# Mutating an antibody Fv against an Azospirillum DUF1858 protein

The target was a DUF1858 domain-containing protein from Azospirillum.

Target sequence: MPSSSDLVEDVLERWPSTIPVFLKHRMACPGCPMARFQTIAEVADDYGLATDALLDEFARAIAAEE

Starting Fv, numbered sequentially along each chain: VH: QVQLQESGPGLVKPSETLSLTCTVSGGSIFNGTAAVGWIRQPPGKGLEWIGSIYSLDDTYYNPSLKSRVTISVDTSKNQFSLKMNSMTAADTAVYYCARLKLSIRRGDYLWIGIYIDYWGQGTLVTVSS VL: QSALTQPPSVSGAPGQRVAISCTGSSANNGGLSAAHWYQQLPRTAPKLLIYGNDKRASGVPDRFSGSQSGTSASLVITGLQPEDEADYFCQSFIVGLLLSVFGTGTKVTVL

Here is the predicted structure of the unmutated complex.
């Protein structure tokens, strides 16, 4: 499961089912400030999201895939 | 091999509701990076994206159609559907269902890309006044 | 709705090279969204030809190639053959809508 210290790039590669969560929040898109090196915690902070809430969304997306 | 097949009426009266179903075979509607959508093409004209479902809770519609379109999924039947209210002659078109692929493009930033890897055969819907 | 701009038609003799442009001035802020290309033979559904700017779909001959620079993408057909006579559409993702948009379409005629 993704954690707050994981890199966004690694989460997207390891769990592609998380891609719709990033789309919903307008992350990982042209002109968006999501850098390759950011952690989940850093991206959540940049977008004004609670990290635990974002991790819960990822967990639900991954579980629905399984 | 994934296949998509549209089904529904070919003729709709003005002001009535179009209802189409797409049946997916040879693969699941959602599988990690797969999603579904609807596209239409008026005779002799270009392609217009109607809407997409990226996950069960994430559906997005073309703003020009949003007020009268609903797209839904039945994963137990491996089907998804389109309803479009208040049909007019301008809505006469071939309607395609589509399976979408979500992808990551890397550069200085991370990008998400969406393209259509499988198209249905299309069904002509005529709105007869 | 914004559409990506394509020339209405291009033509070439068998064996020649044709290029199709696909231009979107403000489809995505920051300007690096990938272009995808579809071939539509007469009276058939479109099929995927090129994705991610330059990757050929399975079974697509290497005489089809794609590229992107800035807000413009290009599909190139070398060694043009009669069976390449079709309509070609580009497509790119619009982040603000979470939906894609198609190009206006280009008819390729083989002389």
């Amino acid at each position: 499961m993704p954690s707050s210290s994981d890199l966004v790039e690694d989460v997207l590669e390891r769990w592609p089912s998380t891609i719709p969560v990033f789309l919903k929040h307008r992350m990982a898109c042209p002109g968006c400030p999501m850098a390759r090196f950011q952690t989940i915690a850093e991206v959540a902070d940049d977008y004004g999201l609670a990290t635990d809430a974002l991790l819960d969304e990822f967990a639900r997306a991954i579980a629905a895939e399984e | 091999q994934v296949q998509l097949q549209e089904s529904g009426p070919g003729l709709v009266k003005p002001s009535e509701t179009l209802s189409l179903t797409c049946t997916v075979s040879g693969g699941s509607i959602f599988n990690g990076t797969a999603a579904v959508g609807w596209i239409r093409q008026p005779p002799g004209k270009g392609l217009e994206w109607i809407g997409s479902i990226y996950s069960l809770d994430d559906t997005y519609y073309n703003p020009s159609l949003k007020s009268r379109v609903t797209i839904s999924v039945d994963t137990s039947k491996n089907q998804f559907s389109l309803k479009m209210n208040s049909m007019t002659a301008a809505d006469t078109a071939v309607y395609y269902c589509a399976r979408l692929k979500l992808s990551i493009r890397r550069g200085d930033y991370l990008w998400i890309g969406i393209y259509i890897d499988y198209w249905g055969q299309g069904t002509l819907v005529t709105v007869s006044s | 709705q914004s559409a990506l701009t394509q020339p209405p038609s291009v033509s070439g003799a068998p064996g020649q090279r044709v290029a199709i442009s696909c231009t979107g001035s403000s489809a995505n802020n920051g300007g690096l969204s990938a272009a995808h290309w579809y071939q539509q033979l007469p009276r058939t559904a479109p099929k995927l030809l090129i994705y991610g700017n330059d990757k050929r779909a399975s079974g697509v001959p290497d005489r089809f190639s794609g590229s992107q620079s800035g807000t413009s993408a290009s599909l190139v057909i070398t060694g043009l053959q009669p069976e390449d006579e079709a309509d070609y559409f580009c497509q790119s993702f619009i982040v603000g809508l979470l939906l894609s948009v198609f190009g206006t379409g280009t008819k390729v005629t083989v002389l």

All structures and binding changes here were computed, and none was checked by measurement.

## 1. VH Arg106Lys and VH Ile112Val

The variant with VH Arg106Lys and VH Ile112Val was predicted to bind about as well as the starting design, the initial reference. Both were conservative CDR-H3 mutations. Neither Fv could be placed reliably on the target, so there were no contacts to compare.

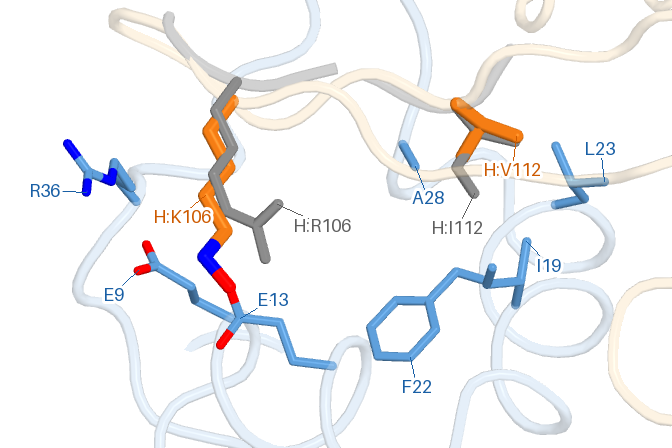
VH Arg106Lys and Ile112Val near target Glu9, Glu13, Ile19 and Leu23, with old side chains gray, new ones orange and target residues blue. These views use one predicted model apiece and draw its polar contacts as dashes; the description keeps to bonds found in a majority of the models.

## 2. VH Ile112Gly

VH Ile112Gly seemed to hurt predicted binding. The binding mode remained unresolved, though removing a hydrophobic side chain and loosening the backbone could both have played a part.

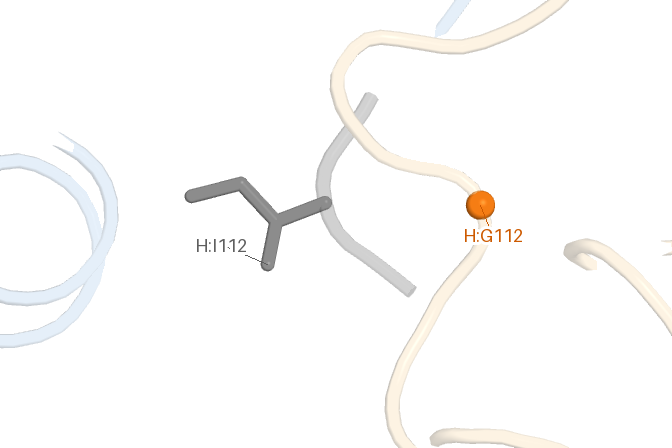
VH Ile112Gly, with the old binder overlaid on the new pose and no target residue close enough to draw.

## 3. VH Trp111His and VL Gly31Val

VH Trp111His with VL Gly31Val was neutral for predicted affinity. This variant could be placed, with VH His111 against target Pro30 and VL Val31, in CDR-L1, making no lasting contact. The starting design remained the reference.

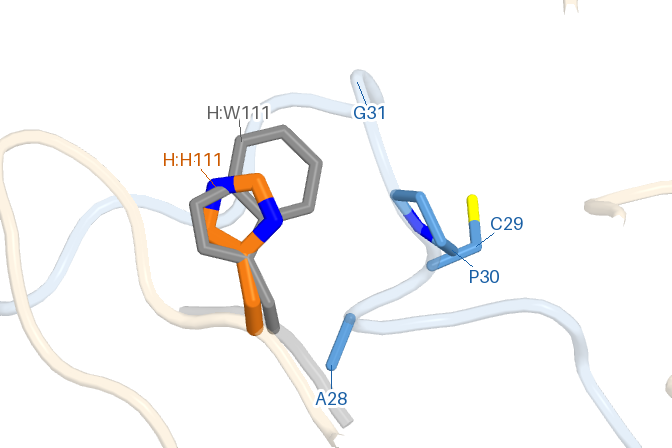
VH Trp111His beside target Ala28, Cys29, Pro30 and Gly31.

## 4. VH Tyr54Glu, VH Ile112Phe and VL Gly30Ser

With VH Tyr54Glu, VH Ile112Phe and VL Gly30Ser, modelled binding was weaker than the reference's. Charge entered CDR-H2, bulk entered CDR-H3 and CDR-L1 lost a glycine, but no dependable pose showed which mattered.

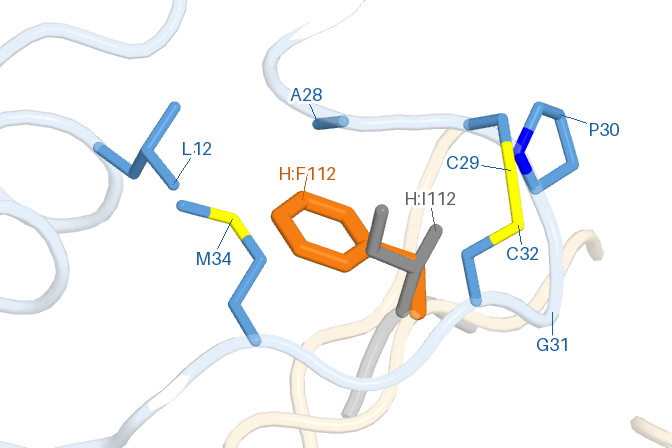
VH Ile112Phe near target Leu12, Pro30 and Met34, with the old binder overlaid on the new pose.

## 5. VH Tyr109Phe and VL Asn29Pro

VH Tyr109Phe and VL Asn29Pro together seemed to do little to predicted binding. One removed a CDR-H3 hydroxyl and the other constrained the CDR-L1 backbone. Placement on the target stayed uncertain, and neither was kept.

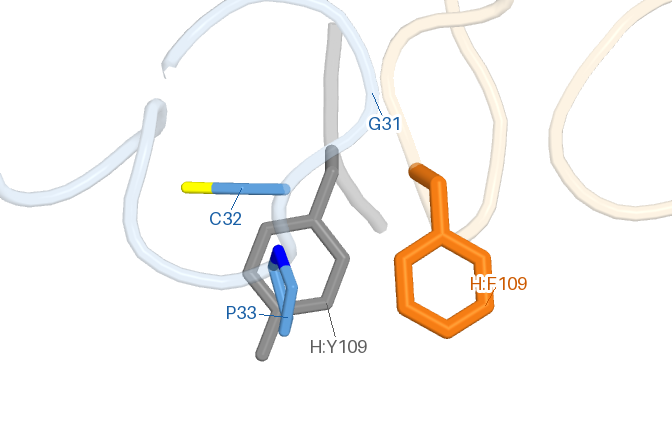
VH Tyr109Phe near target Gly31, Cys32 and Pro33, with the old binder overlaid on the new pose.

## 6. VH Arg106Lys and VL Gly96Ser

VH Arg106Lys with VL Gly96Ser enhanced predicted affinity, and this became the reference. A defined pose emerged, with VH Lys106 forming salt bridges to target Glu9 and Glu13, one helical turn apart. VL Ser96, in CDR-L3, had no persistent contact.

A positive charge suited that acidic patch. However, arginine was positive too, and Lys106 had brought no gain alongside Val112 in variant 1, so the lysine could not take sole credit.

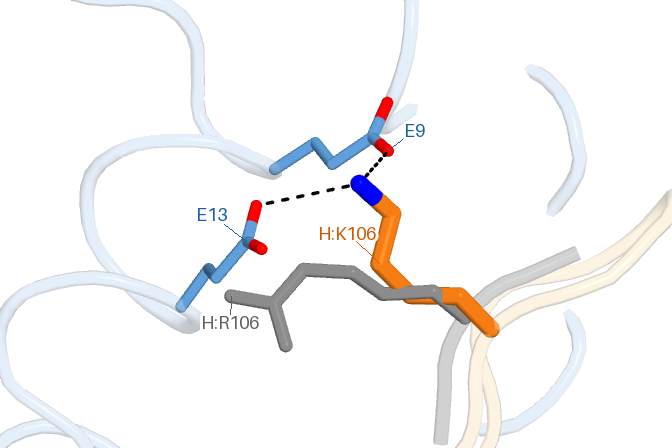
VH Arg106Lys beside target Glu9 and Glu13, with the old binder overlaid on the new pose.

## 7. VH Tyr60Asp and VH Gly107Gln

The variant carrying VH Tyr60Asp and VH Gly107Gln was predicted to bind more weakly than the reference. VH Tyr60, in CDR-H2, had hydrogen-bonded to the backbone of target Leu23, and the VH Gly107 backbone to target Arg36. Now the pose became unreliable. Aspartate may have lacked tyrosine's reach, or glutamine may have disfavored a loop shape open to glycine.

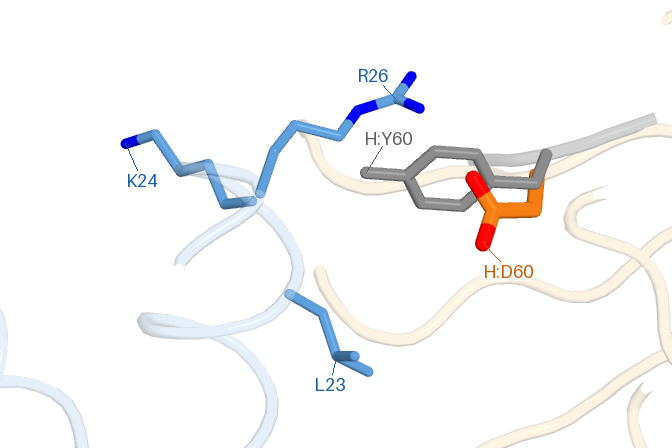
VH Tyr60Asp near target Leu23, Lys24 and Arg26, with the variant overlaid on the earlier design's pose.

## 8. VL Leu98Val

VL Leu98Val seemed to make little difference to predicted binding and was not kept here. Leucine had rested against target Arg26, while valine met both Arg26 and Leu23. VL Phe93 also reached target Leu23, but VH Tyr109 lost target Gly31, so gains and losses may have cancelled.

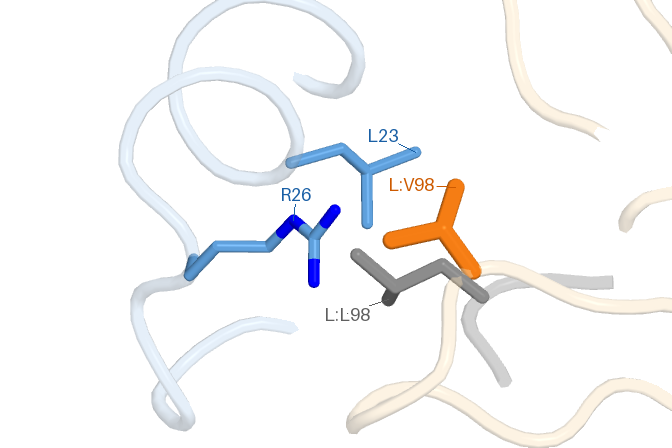
VL Leu98Val beside target Leu23 and Arg26.

## 9. VH Tyr54Phe and VH Lys106Arg

VH Tyr54Phe with VH Lys106Arg reduced predicted affinity. VH Tyr54 had lain against target Leu23, and VH Lys106 had paired with target Glu9 and Glu13. Although both ring and charge survived, the pose could no longer be trusted. This fitted a preference for lysine, but the missing hydroxyl could equally have been responsible.

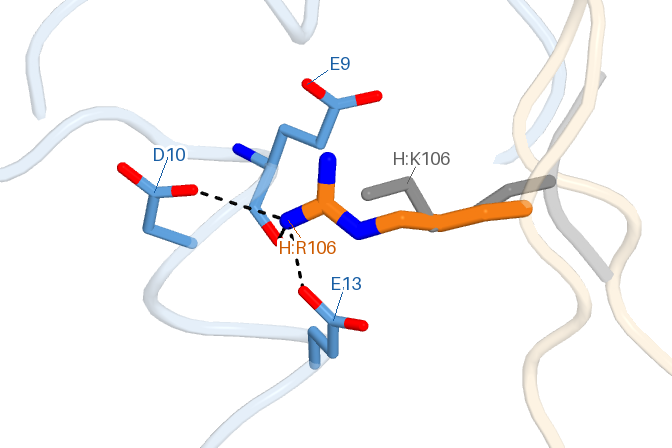
VH Lys106Arg near target Glu9, Asp10 and Glu13.

## 10. VH Gly32Tyr, VH Tyr54Phe and VH Tyr109Lys

For VH Gly32Tyr, VH Tyr54Phe and VH Tyr109Lys together, computed binding fell below the reference's. In CDR-H1, VH Gly32 had grazed target Ser17 and Glu65. VH Tyr54 had met target Leu23, and VH Tyr109 had covered target Gly31, Cys32 and Pro33. No clear pose remained. Crowding at VH 32, the lost hydroxyl at VH 54 and a charge facing that nonpolar target loop were all plausible causes.

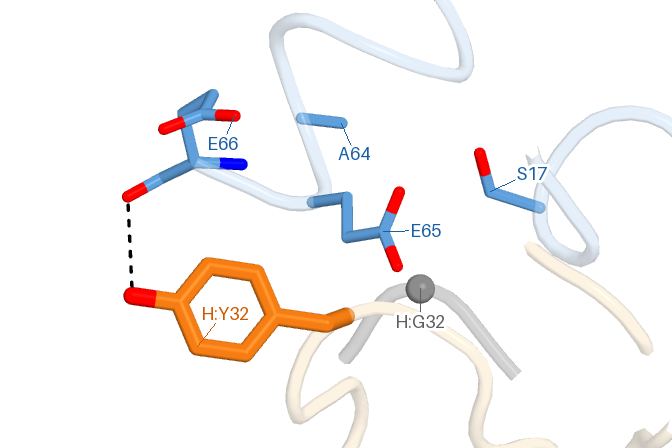
VH Gly32Tyr near target Ser17, Ala64, Glu65 and Glu66.

## 11. VH Lys106Phe and VH Leu110Tyr

VH Lys106Phe plus VH Leu110Tyr appeared to hurt predicted binding, and left the pose uncertain. Phenylalanine could not reproduce the lysine's salt bridges to target Glu9 and Glu13. VH Leu110 had nestled against target Glu9 and Leu12, its backbone hydrogen-bonded to that of target Gly31, and tyrosine may have been too large there.

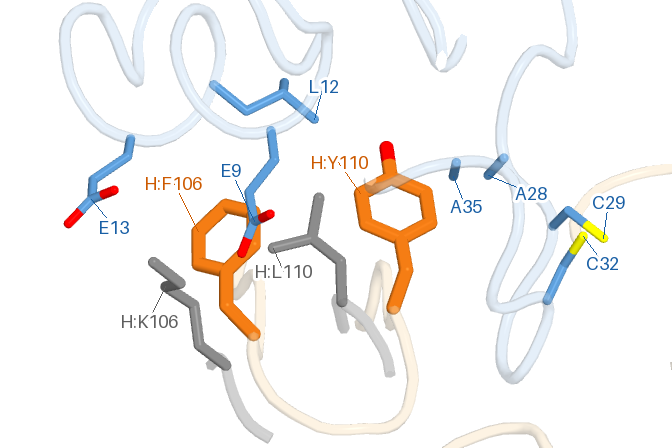
VH Leu110Tyr and Lys106Phe near target Glu9, Leu12, Glu13 and Cys32.

## 12. VH Gly113Ile

VH Gly113Ile greatly enhanced predicted affinity, giving a new reference. Neither residue at this CDR-H3 position made sustained target contact. Instead, VH Ile104 gained contact with target Glu13, VL Phe93 with target Leu23, and VL Val95 with target Ala28.

The effect was presumably indirect, with a branched side chain steadying the long loop or its fit against VL. VH Lys106 lost its salt bridge to target Glu9, suggesting that this pairing was dispensable.

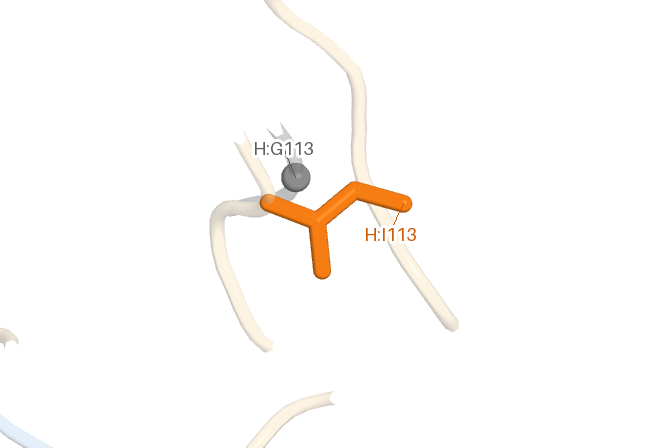
VH Gly113Ile, with no target residue close enough to draw.

## 13. VH Phe30Leu, VH Asp57Gly and VL Leu98Val

The variant combining VH Phe30Leu, VH Asp57Gly and VL Leu98Val was predicted to bind more strongly, and it became the reference. Neither VH position engaged the target consistently, before or after. VL Val98 again added target Leu23 to its Arg26 contact. VH Leu56 settled onto target Pro20 and Val21, while VH Ile112 lost target Leu23.

Glycine at VH 57 may have let neighboring Leu56 reach that hydrophobic patch. Val98 alone had been neutral earlier, but the individual contributions here were not separated.

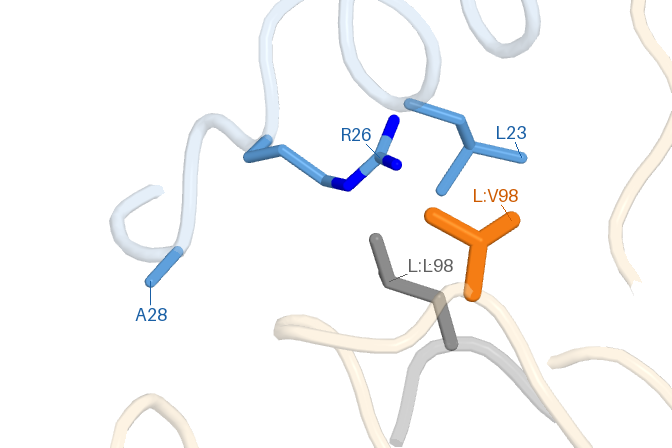
VL Leu98Val beside target Leu23, Arg26 and Ala28.

## 14. VH Leu102Gln, VH Tyr109Gln and VL Leu32Asp

VH Leu102Gln, VH Tyr109Gln and VL Leu32Asp together seemed to hurt modelled binding. VH Gln102, in CDR-H3, kept leucine's contacts with target Ile19 and Pro20, but a polar amide probably suited them less well. VH Gln109 held target Pro33 and lost Cys32, while VL 32 had no regular contact either way.

Elsewhere, VH Gly32 lost its backbone hydrogen bond to target Glu65. New contacts from VH Leu56 to target Ala61 and VH Ile112 to target Leu23 evidently did not compensate.

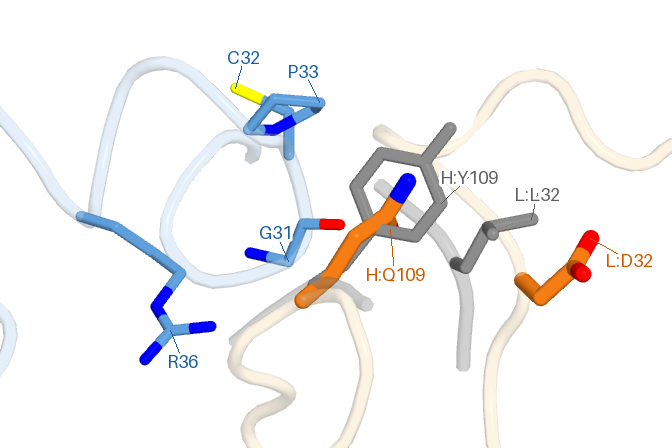
VH Tyr109Gln and VL Leu32Asp, shown with target Gly31, Cys32, Pro33 and Arg36.

## 15. VH Ser55Asp

VH Ser55Asp reduced predicted affinity. The CDR-H2 serine had only brushed target Pro20, whereas aspartate put a negative charge near target Glu65. VH Leu56 also lost target Pro20 and Val21, so repulsion likely pushed the loop off that patch.

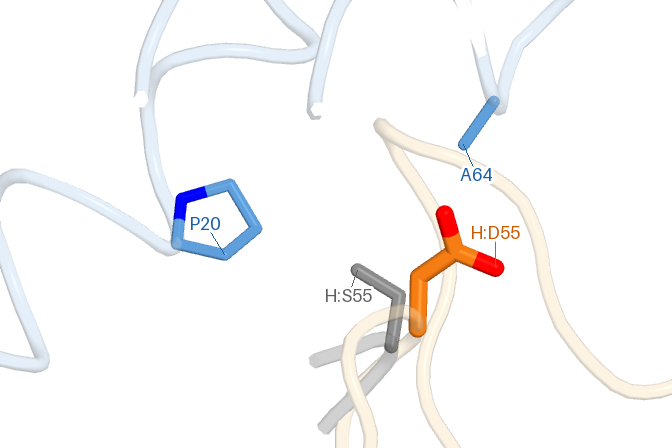
VH Ser55Asp near target Pro20 and Ala64.

## 16. VH Tyr109Phe

With VH Tyr109Phe alone, predicted binding was on par with the reference's, and the mutation was not kept. The ring stayed on target Pro33, although contact with target Cys32 and the backbone hydrogen bond between VH Leu110 and target Gly31 were lost. The hydroxyl apparently mattered little, consistent with variant 5.

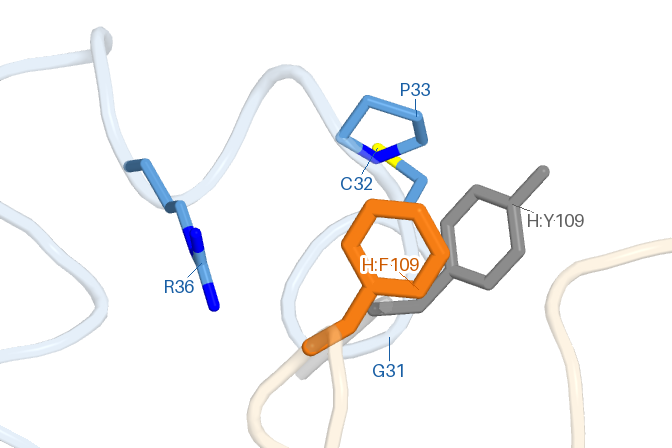
VH Tyr109Phe beside target Gly31, Cys32, Pro33 and Arg36.

## The resulting design

Variant 13 was the best overall, with far stronger predicted binding than the start and a moderately confident interface. It carried VH Phe30Leu, Asp57Gly, Arg106Lys and Gly113Ile, plus VL Gly96Ser and Leu98Val.

Final sequence: VH: QVQLQESGPGLVKPSETLSLTCTVSGGSILNGTAAVGWIRQPPGKGLEWIGSIYSLGDTYYNPSLKSRVTISVDTSKNQFSLKMNSMTAADTAVYYCARLKLSIRKGDYLWIIIYIDYWGQGTLVTVSS VL: QSALTQPPSVSGAPGQRVAISCTGSSANNGGLSAAHWYQQLPRTAPKLLIYGNDKRASGVPDRFSGSQSGTSASLVITGLQPEDEADYFCQSFIVSLVLSVFGTGTKVTVL

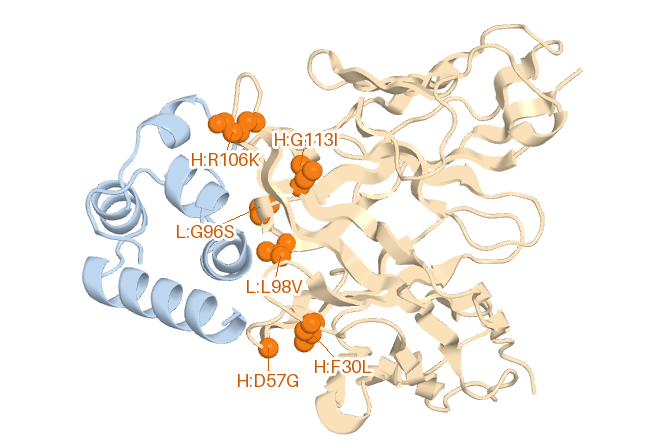
The final complex, with the target pale blue, the binder pale orange and side chains differing from the start as orange spheres.

## What this target wanted from a binder

The predictions favored a largely hydrophobic interface. VH Leu56, Leu102, Ile104, Leu110 and Ile112 covered target Leu12, Ile19, Pro20, Val21 and Pro30. VH Tyr54 and Ile114 joined VL Phe93 and Val98 around target Leu23. VH Trp111 met target Gly31, and either tyrosine or phenylalanine at VH 109 suited target Pro33.

Around that core, the preferred model had VH Lys106 paired with target Glu13, VH Tyr60 against target Arg26, and glycines at VH 32 and 107 hydrogen-bonding through their backbones to target Glu65 and Arg36. The largest predicted gain came from isoleucine at VH 113, which probably supported CDR-H3 from outside the contact surface.

The clearest things to avoid were an acid at VH 55, near target Glu65, and glycine at VH 112. Polar replacements at VH 102 and 109, added bulk at VH 32, 107 and 110, and replacing VH Tyr54, Tyr60 or Lys106 also looked unfavorable, though only in combination with other mutations.